Scientist: How does a small helical protein grip a site where charged side chains, aromatic rings and exposed backbone lie side by side? The target is a PadR N-terminal domain-containing transcription regulator from Pseudomonadota, and the minibinder has 84 residues.

Target: MTETNDANAKWDAQLRKGTLELAVLGALQHEAKYGLALLNYFRTFDTMQITEGTLYPLLDRLKREGVLTASWQQEGEQRPRKFYALTELGHQKLNELSARWQRSVEDLQQLLDAPLKKKESDNE

Starting binder: SIEEEIKRFFGGEEEMEEYLRRSFEEYMKEKRRELIEEGVSEGEIEVEEEDVLEVIFRIEMKLPEASDDLKDEMYRRLRDIVNQ

Predicted complex (target, then binder):
Amino acid sequence: MTETNDANAKWDAQLRKGTLELAVLGALQHEAKYGLALLNYFRTFDTMQITEGTLYPLLDRLKREGVLTASWQQEGEQRPRKFYALTELGHQKLNELSARWQRSVEDLQQLLDAPLKKKESDNE
Amino acid sequence: SIEEEIKRFFGGEEEMEEYLRRSFEEYMKEKRRELIEEGVSEGEIEVEEEDVLEVIFRIEMKLPEASDDLKDEMYRRLRDIVNQ
Repeated sequence: MTETNDANAKWDAQLRKGTLELAVLGALQHEAKYGLALLNYFRTFDTMQITEGTLYPLLDRLKREGVLTASWQQEGEQRPRKFYALTELGHQKLNELSARWQRSVEDLQQLLDAPLKKKESDNE
Repeated sequence: SIEEEIKRFFGGEEEMEEYLRRSFEEYMKEKRRELIEEGVSEGEIEVEEEDVLEVIFRIEMKLPEASDDLKDEMYRRLRDIVNQ
């Protein structure tokens, strides 16, 4: 049985799609990584299981927007690999999206913790 | 071995080289169309070493199960094909 048919799969996919850009920026905040290294890094998290078909168009868009830079680097006689790194704009965007995510988490938690108030007329 | 992988993924070396050649031709057709739309004349569009790298990068996305050795071999083969 695949998990693609469970009752919450659509919610998981929408959440992952909405947070993927922040996740990519976070994964690159300390060092450049090549595309497969990013995929492998995301596989260490339960909720970040994404495909190449999802990740690479996002990387291309972020590069075009100036958020990322890319370079080809070669070690020895292995094929060159495309490494991605945050630009100055990318670090700024990471900070902005991190703050917006934090606020969203706080707002949702407040809603979830709000007590249900009911009139006590039945006891009186 | 890479010989066994080539047979498994492609059926043989000739089939792999045809796959690489076709992949490169499709990429270059797309690249030329986009550059012409941006105003670059067709005579100014040349094959660059980055084009080989980009094609191999795209093939890696399609064949995640291929070993690094096979991917390195495909890169070397495509580079030779393009330089002929």

Colleague: Every structure and outcome here is a computed prediction, with nothing measured. The binder meets the target through helices 3 and 4, and each trial mutates the running best.

Scientist: Binder Tyr75, on helix 4, rests against target Arg79 and Pro80. Does the Y75V variant bind more tightly than the start?

Colleague: No, less tightly, by prediction, and no reliable pose emerges. Valine is probably too short to cover that target loop.

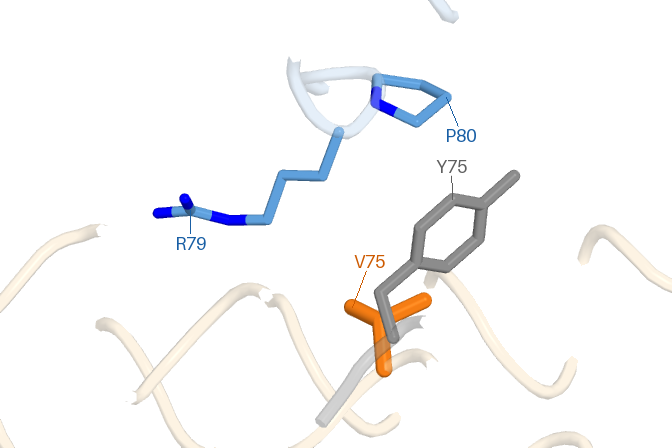
Y75V beside target Arg79 and Pro80, with the old side chain gray, the new one orange and target residues blue. Only one of the repeated predictions is pictured each time, with dashes for its possible hydrogen bonds; the discussion ignores those that don't recur across predictions.

Scientist: Binder Glu60, on helix 3, and Asp72, on helix 4, both form salt bridges with target Arg79. Is complex formation favoured by E60V/D72Y?

Colleague: Disfavoured, in the model, with an uncertain pose. Removing two of the arginine's partners is a plausible cause, though their shares can't be separated.

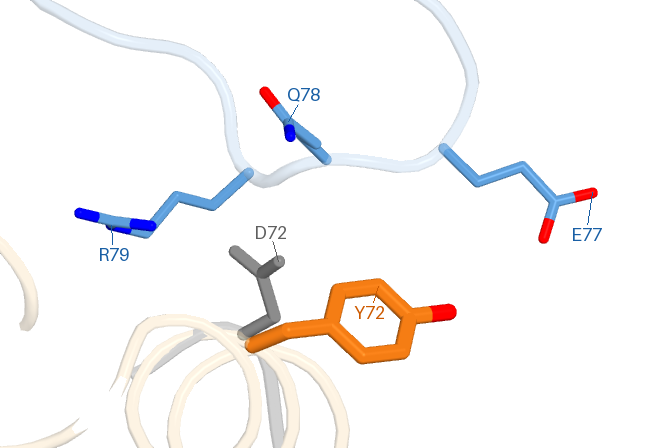
D72Y, overlaid on the earlier pose, with target Glu77, Gln78 and Arg79.

Scientist: On binder helix 3, Glu54 pairs with target Lys82, and Met61 touches target Glu52 and Tyr56. Is E54R/M61S an improvement or a regression?

Colleague: A predicted regression, without a dependable pose. Arginine may repel the lysine, and serine offers little packing surface.

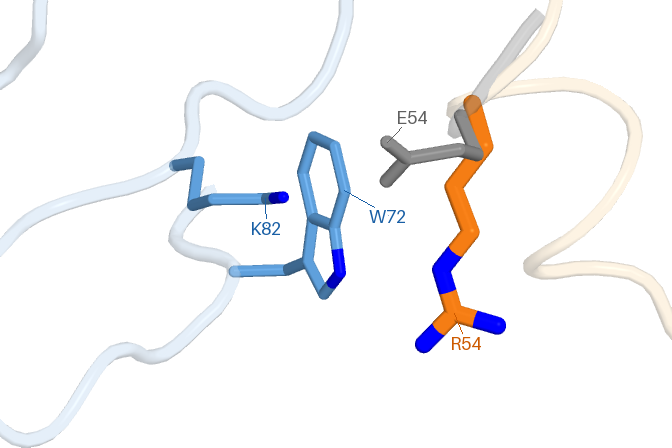
E54R, overlaid on the earlier pose, with target Trp72 and Lys82.

Scientist: Y75M replaces the binder ring lying on target Arg79 and Pro80. How does it compare with the running best?

Colleague: It is expected to bind worse, and its placement is unresolved. A flexible chain apparently can't substitute for a flat ring.

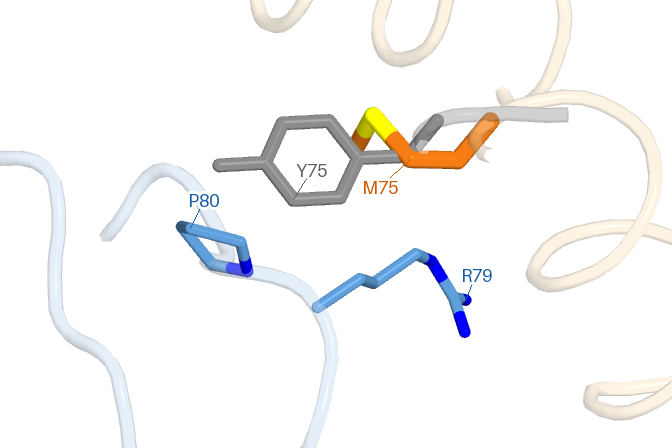
Y75M with target Arg79 and Pro80.

Scientist: Binder Ile56, on helix 3, only grazes target Arg79. Does I56K give a stronger binder, a weaker one, or no change?

Colleague: Weaker, as computed, with no clear docking position. A positive charge near that arginine may be unwelcome.

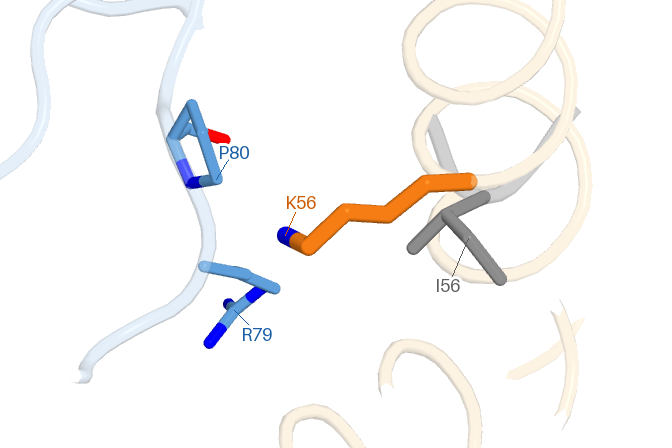
I56K, overlaid on the earlier pose, with target Arg79 and Pro80.

Scientist: Binder Glu60 both leans on target Arg79 and pairs with its charge. Does E60D tighten binding?

Colleague: Yes, in the prediction, and it becomes the running best. Asp60 keeps the salt bridge without the packing. Binder Glu54 replaces Glu50 in packing against target Trp72, while binder Ile56 and Asp72 gain contact with target Arg79 and Gln78, respectively. The shorter acid may let its neighbours settle closer.

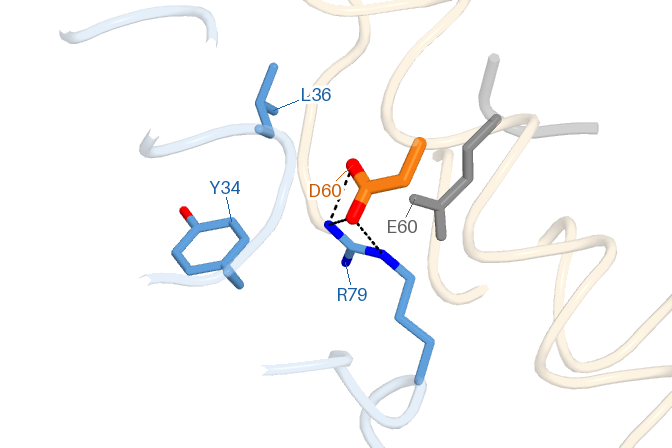
E60D with target Tyr34, Leu36 and Arg79.

Scientist: Binder Glu34, on helix 2, has no lasting target contact, while Tyr75 covers target Arg79 and Pro80. Does E34R/Y75W favour or disfavour the complex?

Colleague: The modelled complex is favoured, so both mutations join E60D. Binder Arg34 makes no steady contact, but Trp75 extends onto target Gln78, while binder Ile56 eases off target Arg79. The broader ring is the likelier contributor, though the pair doesn't isolate it.

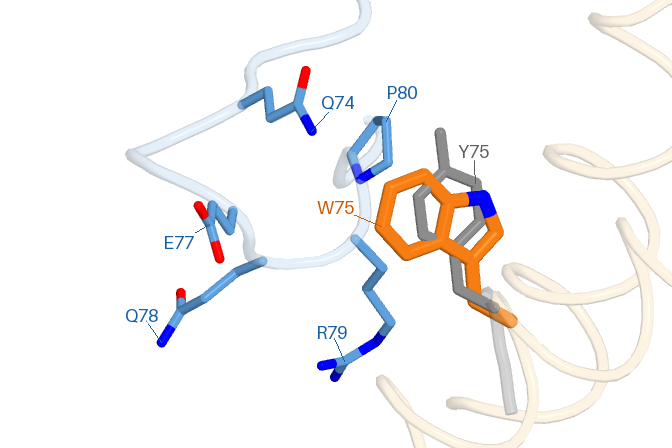
Y75W with target Gln78, Arg79 and Pro80.

Scientist: Binder Leu53, on helix 3, nestles against target Trp72 and Pro80. Binder Asp60 now touches target Leu36 besides pairing with Arg79. Is L53W/D60I a step forward or back?

Colleague: A large predicted regression. Binder Trp53 keeps the same partners, Ile60 touches target Arg79 without a salt bridge, and binder Met61 loses target Gly35 and Glu52. New links from binder Trp75 and the binder's own Arg79 to target Glu77 don't compensate. Lost charge, added bulk or both could be responsible.

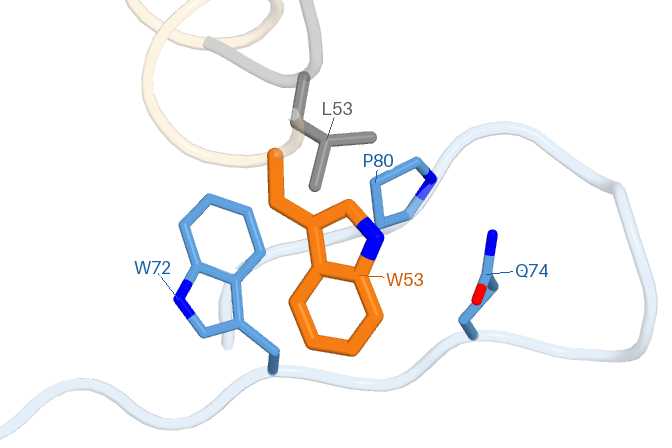
L53W with target Trp72, Gln74 and Pro80.

Scientist: Binder Gly43 sits in a loop without steady target contact, and Trp75 spans target Gln78 to Pro80. How does binding compare after G43E/W75Y?

Colleague: It is computed to be worse. Binder Glu43 finds no lasting partner, Tyr75 misses target Gln78, and binder Arg58 leaves target Tyr56. This again suggests the larger ring helps, although the loop mutation may contribute.

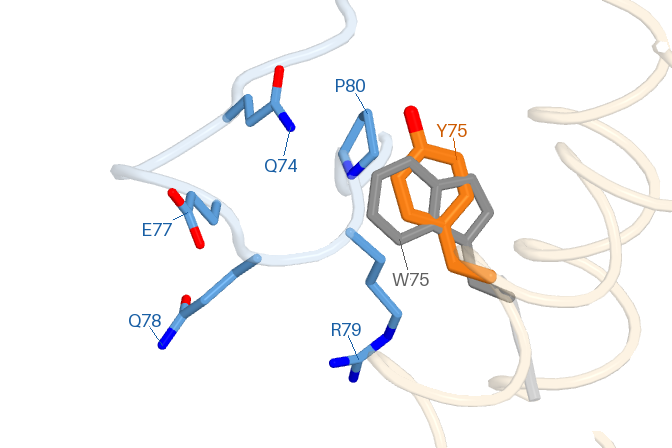
W75Y with target Gln78, Arg79 and Pro80.

Scientist: Binder Asp72 touches target Gln78 and holds target Arg79 by a salt bridge and a hydrogen bond to its backbone. Where does D72N fall: stronger, weaker or unchanged?

Colleague: Predicted binding is about unchanged, and the running best keeps Asp72. Asparagine preserves the packing and backbone bond, and trades the salt bridge for a hydrogen bond. The charge itself seems dispensable here.

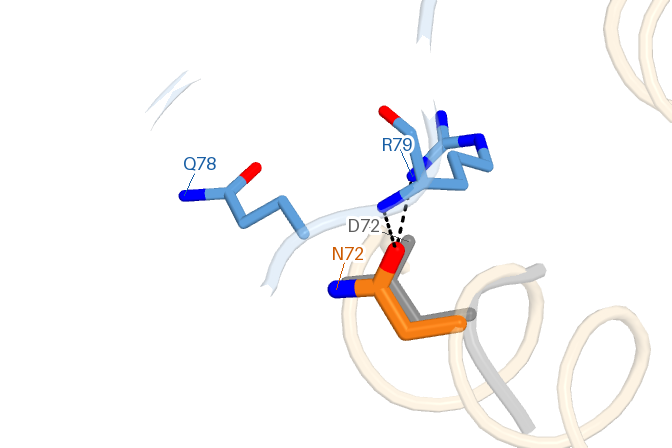
D72N with target Gln78 and Arg79.

Scientist: D72G removes that same side chain from beside target Gln78 and Arg79. Is binding tighter?

Colleague: No, the model makes it far less tight. Glycine hardly reaches target Arg79, and binder Trp75 loses target Gln78. The missing polar bonds probably matter, and glycine may also loosen the helix.

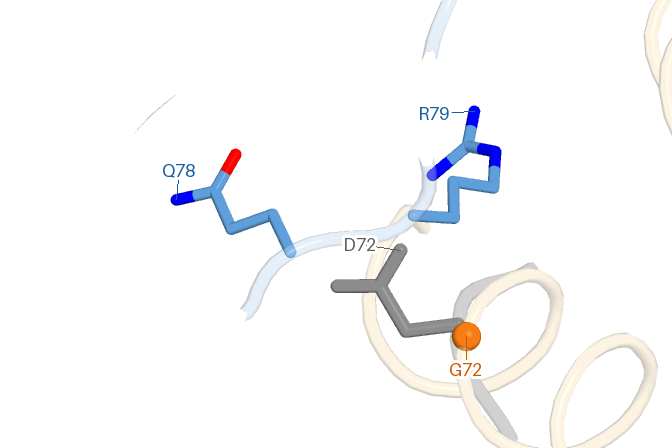
D72G with target Gln78 and Arg79.

Scientist: Binder Met61 lies among target Gly35, Glu52, Leu55 and Tyr56. Binder Lys71, on helix 4, touches target Arg79 despite their like charges. Does M61F/K71L favour complex formation?

Colleague: Formation is strongly disfavoured in the prediction. Binder Leu71 still touches target Arg79, but binder Phe61 loses target Leu55, and binder Asp60 loses target Leu36. The rigid ring may fit poorly, or the lysine may have helped position nearby binder acids.

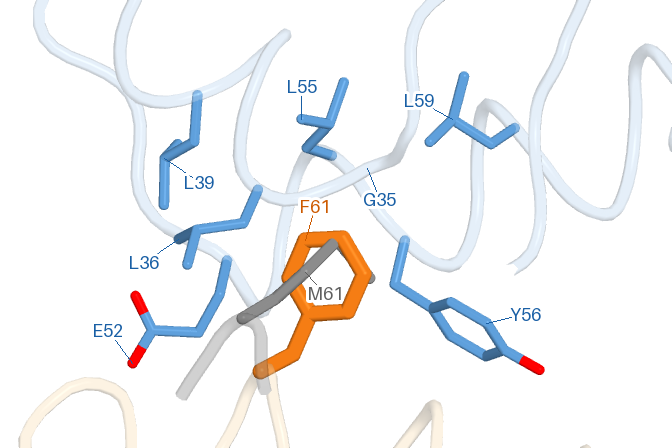
M61F with target Gly35, Glu52, Leu55 and Tyr56.

Scientist: D72M puts methionine where binder Asp72 bonds to target Arg79. Improvement or regression?

Colleague: A large regression in computed binding. Methionine lies against target Gln78 and Arg79 without polar bonds, and binder Trp75 loses target Gln78. Taken with asparagine and glycine, this suggests the position depends on hydrogen bonding.

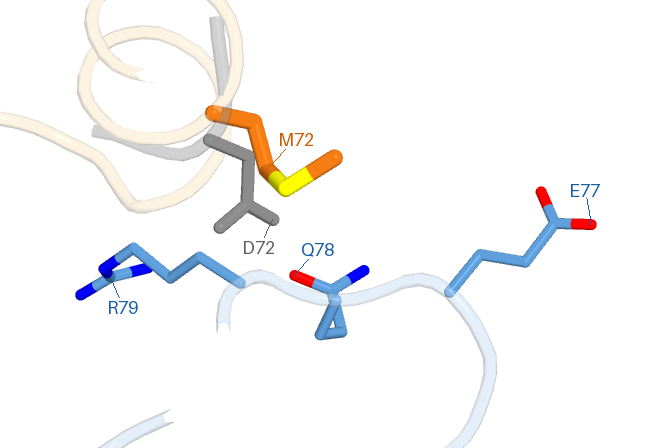
D72M with target Glu77, Gln78 and Arg79.

Scientist: Binder Ile56 skims target Arg79, and Pro64, in a binder loop, brushes target Leu36, Asn40 and Arg43. How does I56H/P64Y compare with the running best?

Colleague: It is predicted to bind worse. Binder His56 and Asp60 press against target Arg79, and binder Tyr64 against target Arg43. However, binder Asp60 and Trp75 lose target Leu36 and Gln78, respectively, so the new contacts may displace more useful ones.

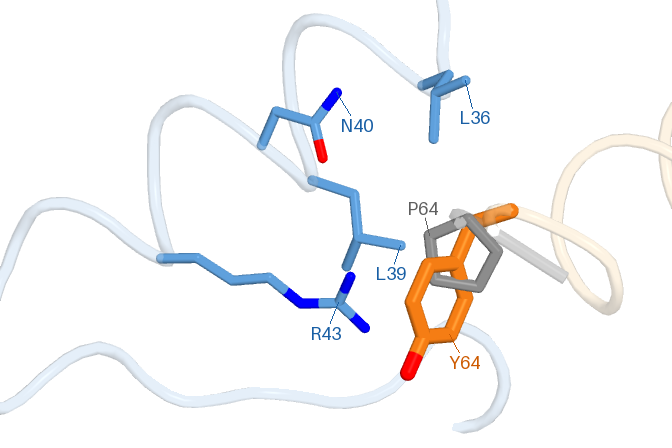
P64Y with target Leu36, Leu39, Asn40 and Arg43.

Scientist: Binder Glu54 lies along target Trp72 and pairs with target Lys82. Would you class E54I as stronger, weaker or unchanged?

Colleague: Much weaker, as modelled. Isoleucine makes no lasting contact, and binder Glu50 loses its hydrogen bond to target Trp72. Packing against target Tyr56 and Leu36 also suffers. Glutamate probably suits this spot because its stem meets the ring while its tip reaches the lysine.

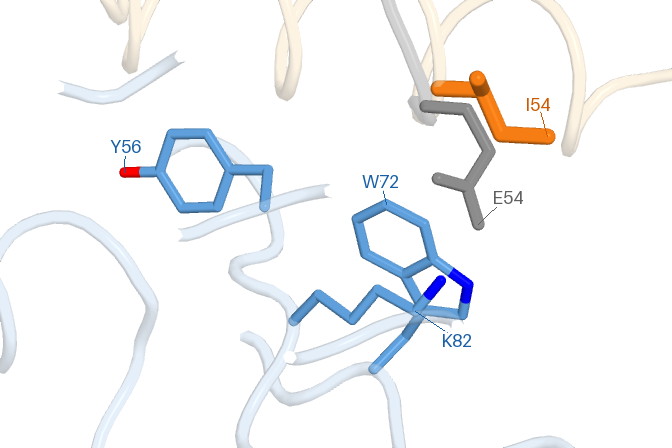
E54I with target Tyr56, Trp72 and Lys82.

Scientist: Binder Asp60 contacts target Leu36 and Arg79. Does the D60E variant hold on more tightly?

Colleague: No, its expected grip is looser. The salt bridge survives, but the contact with target Leu36 goes. This agrees with the earlier swap: at equal charge, the shorter side chain seems to fit better.

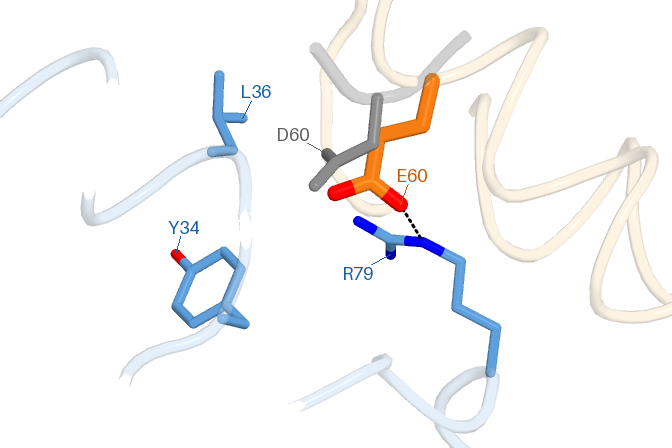
D60E with target Tyr34, Leu36 and Arg79.

Scientist: Binder Phe57, on helix 3, is surrounded by target Gly35, Tyr56, Trp72, Lys82 and Tyr84. Is the complex favoured or disfavoured by F57D?

Colleague: Strongly favoured, by prediction, making this the running best. Aspartate gives up most of that packing, but still touches target Trp72 and hydrogen-bonds to the backbone of target Lys82. Binder Met61 gains target Leu36 and Leu39. The small acid probably satisfies a backbone group that the ring could not, and may let the helix seat better.

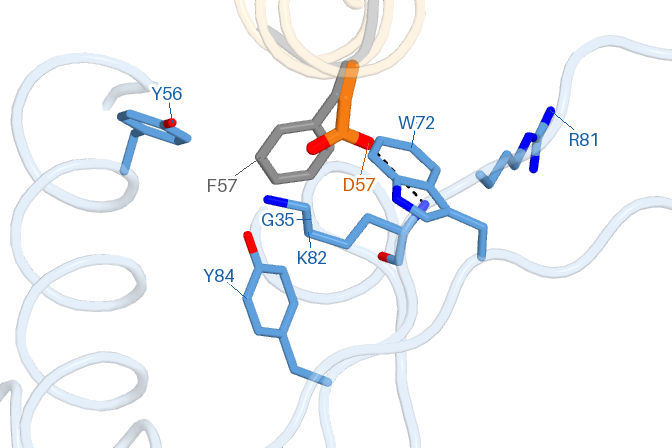
F57D with target Gly35, Tyr56, Trp72, Lys82 and Tyr84.

Scientist: Which design ranks best overall?

Colleague: The one carrying E34R/F57D/E60D/Y75W. Its predicted binding is far better than the start's, and its interface is modelled with confidence.

Final binder: SIEEEIKRFFGGEEEMEEYLRRSFEEYMKEKRRRLIEEGVSEGEIEVEEEDVLEVIDRIDMKLPEASDDLKDEMWRRLRDIVNQ

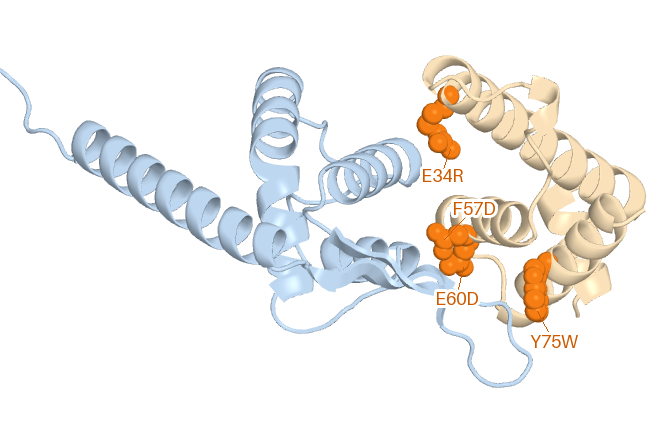
The whole final complex, with the target pale blue, the binder pale orange and the side chains of E34R/F57D/E60D/Y75W as orange spheres.

Scientist: So what does this target want from a binder?

Colleague: The predictions favour surrounding target Arg79 with polar partners. On the binder, that means a short acid at 60, a hydrogen-bonding aspartate or asparagine at 72, and Asp68, which also pairs with target Arg81 but is never varied. A broad aromatic at binder position 75, probably best as tryptophan, covers the same loop.

Along binder helix 3, they favour aspartate at 57 to reach the target's backbone, and glutamate at 54 to span target Trp72 and Lys82. Binder Leu53 and Met61 supply nonpolar packing, though neither is varied alone.

They argue against non-aromatic residues at 75, removing the polar groups at 54 or 72, and lysine at 56. Extra bulk at 53, 61 or 64 is also suspect, on the weaker evidence of paired mutations. At this site, a well-placed polar group can do more for predicted binding than a large hydrophobic one.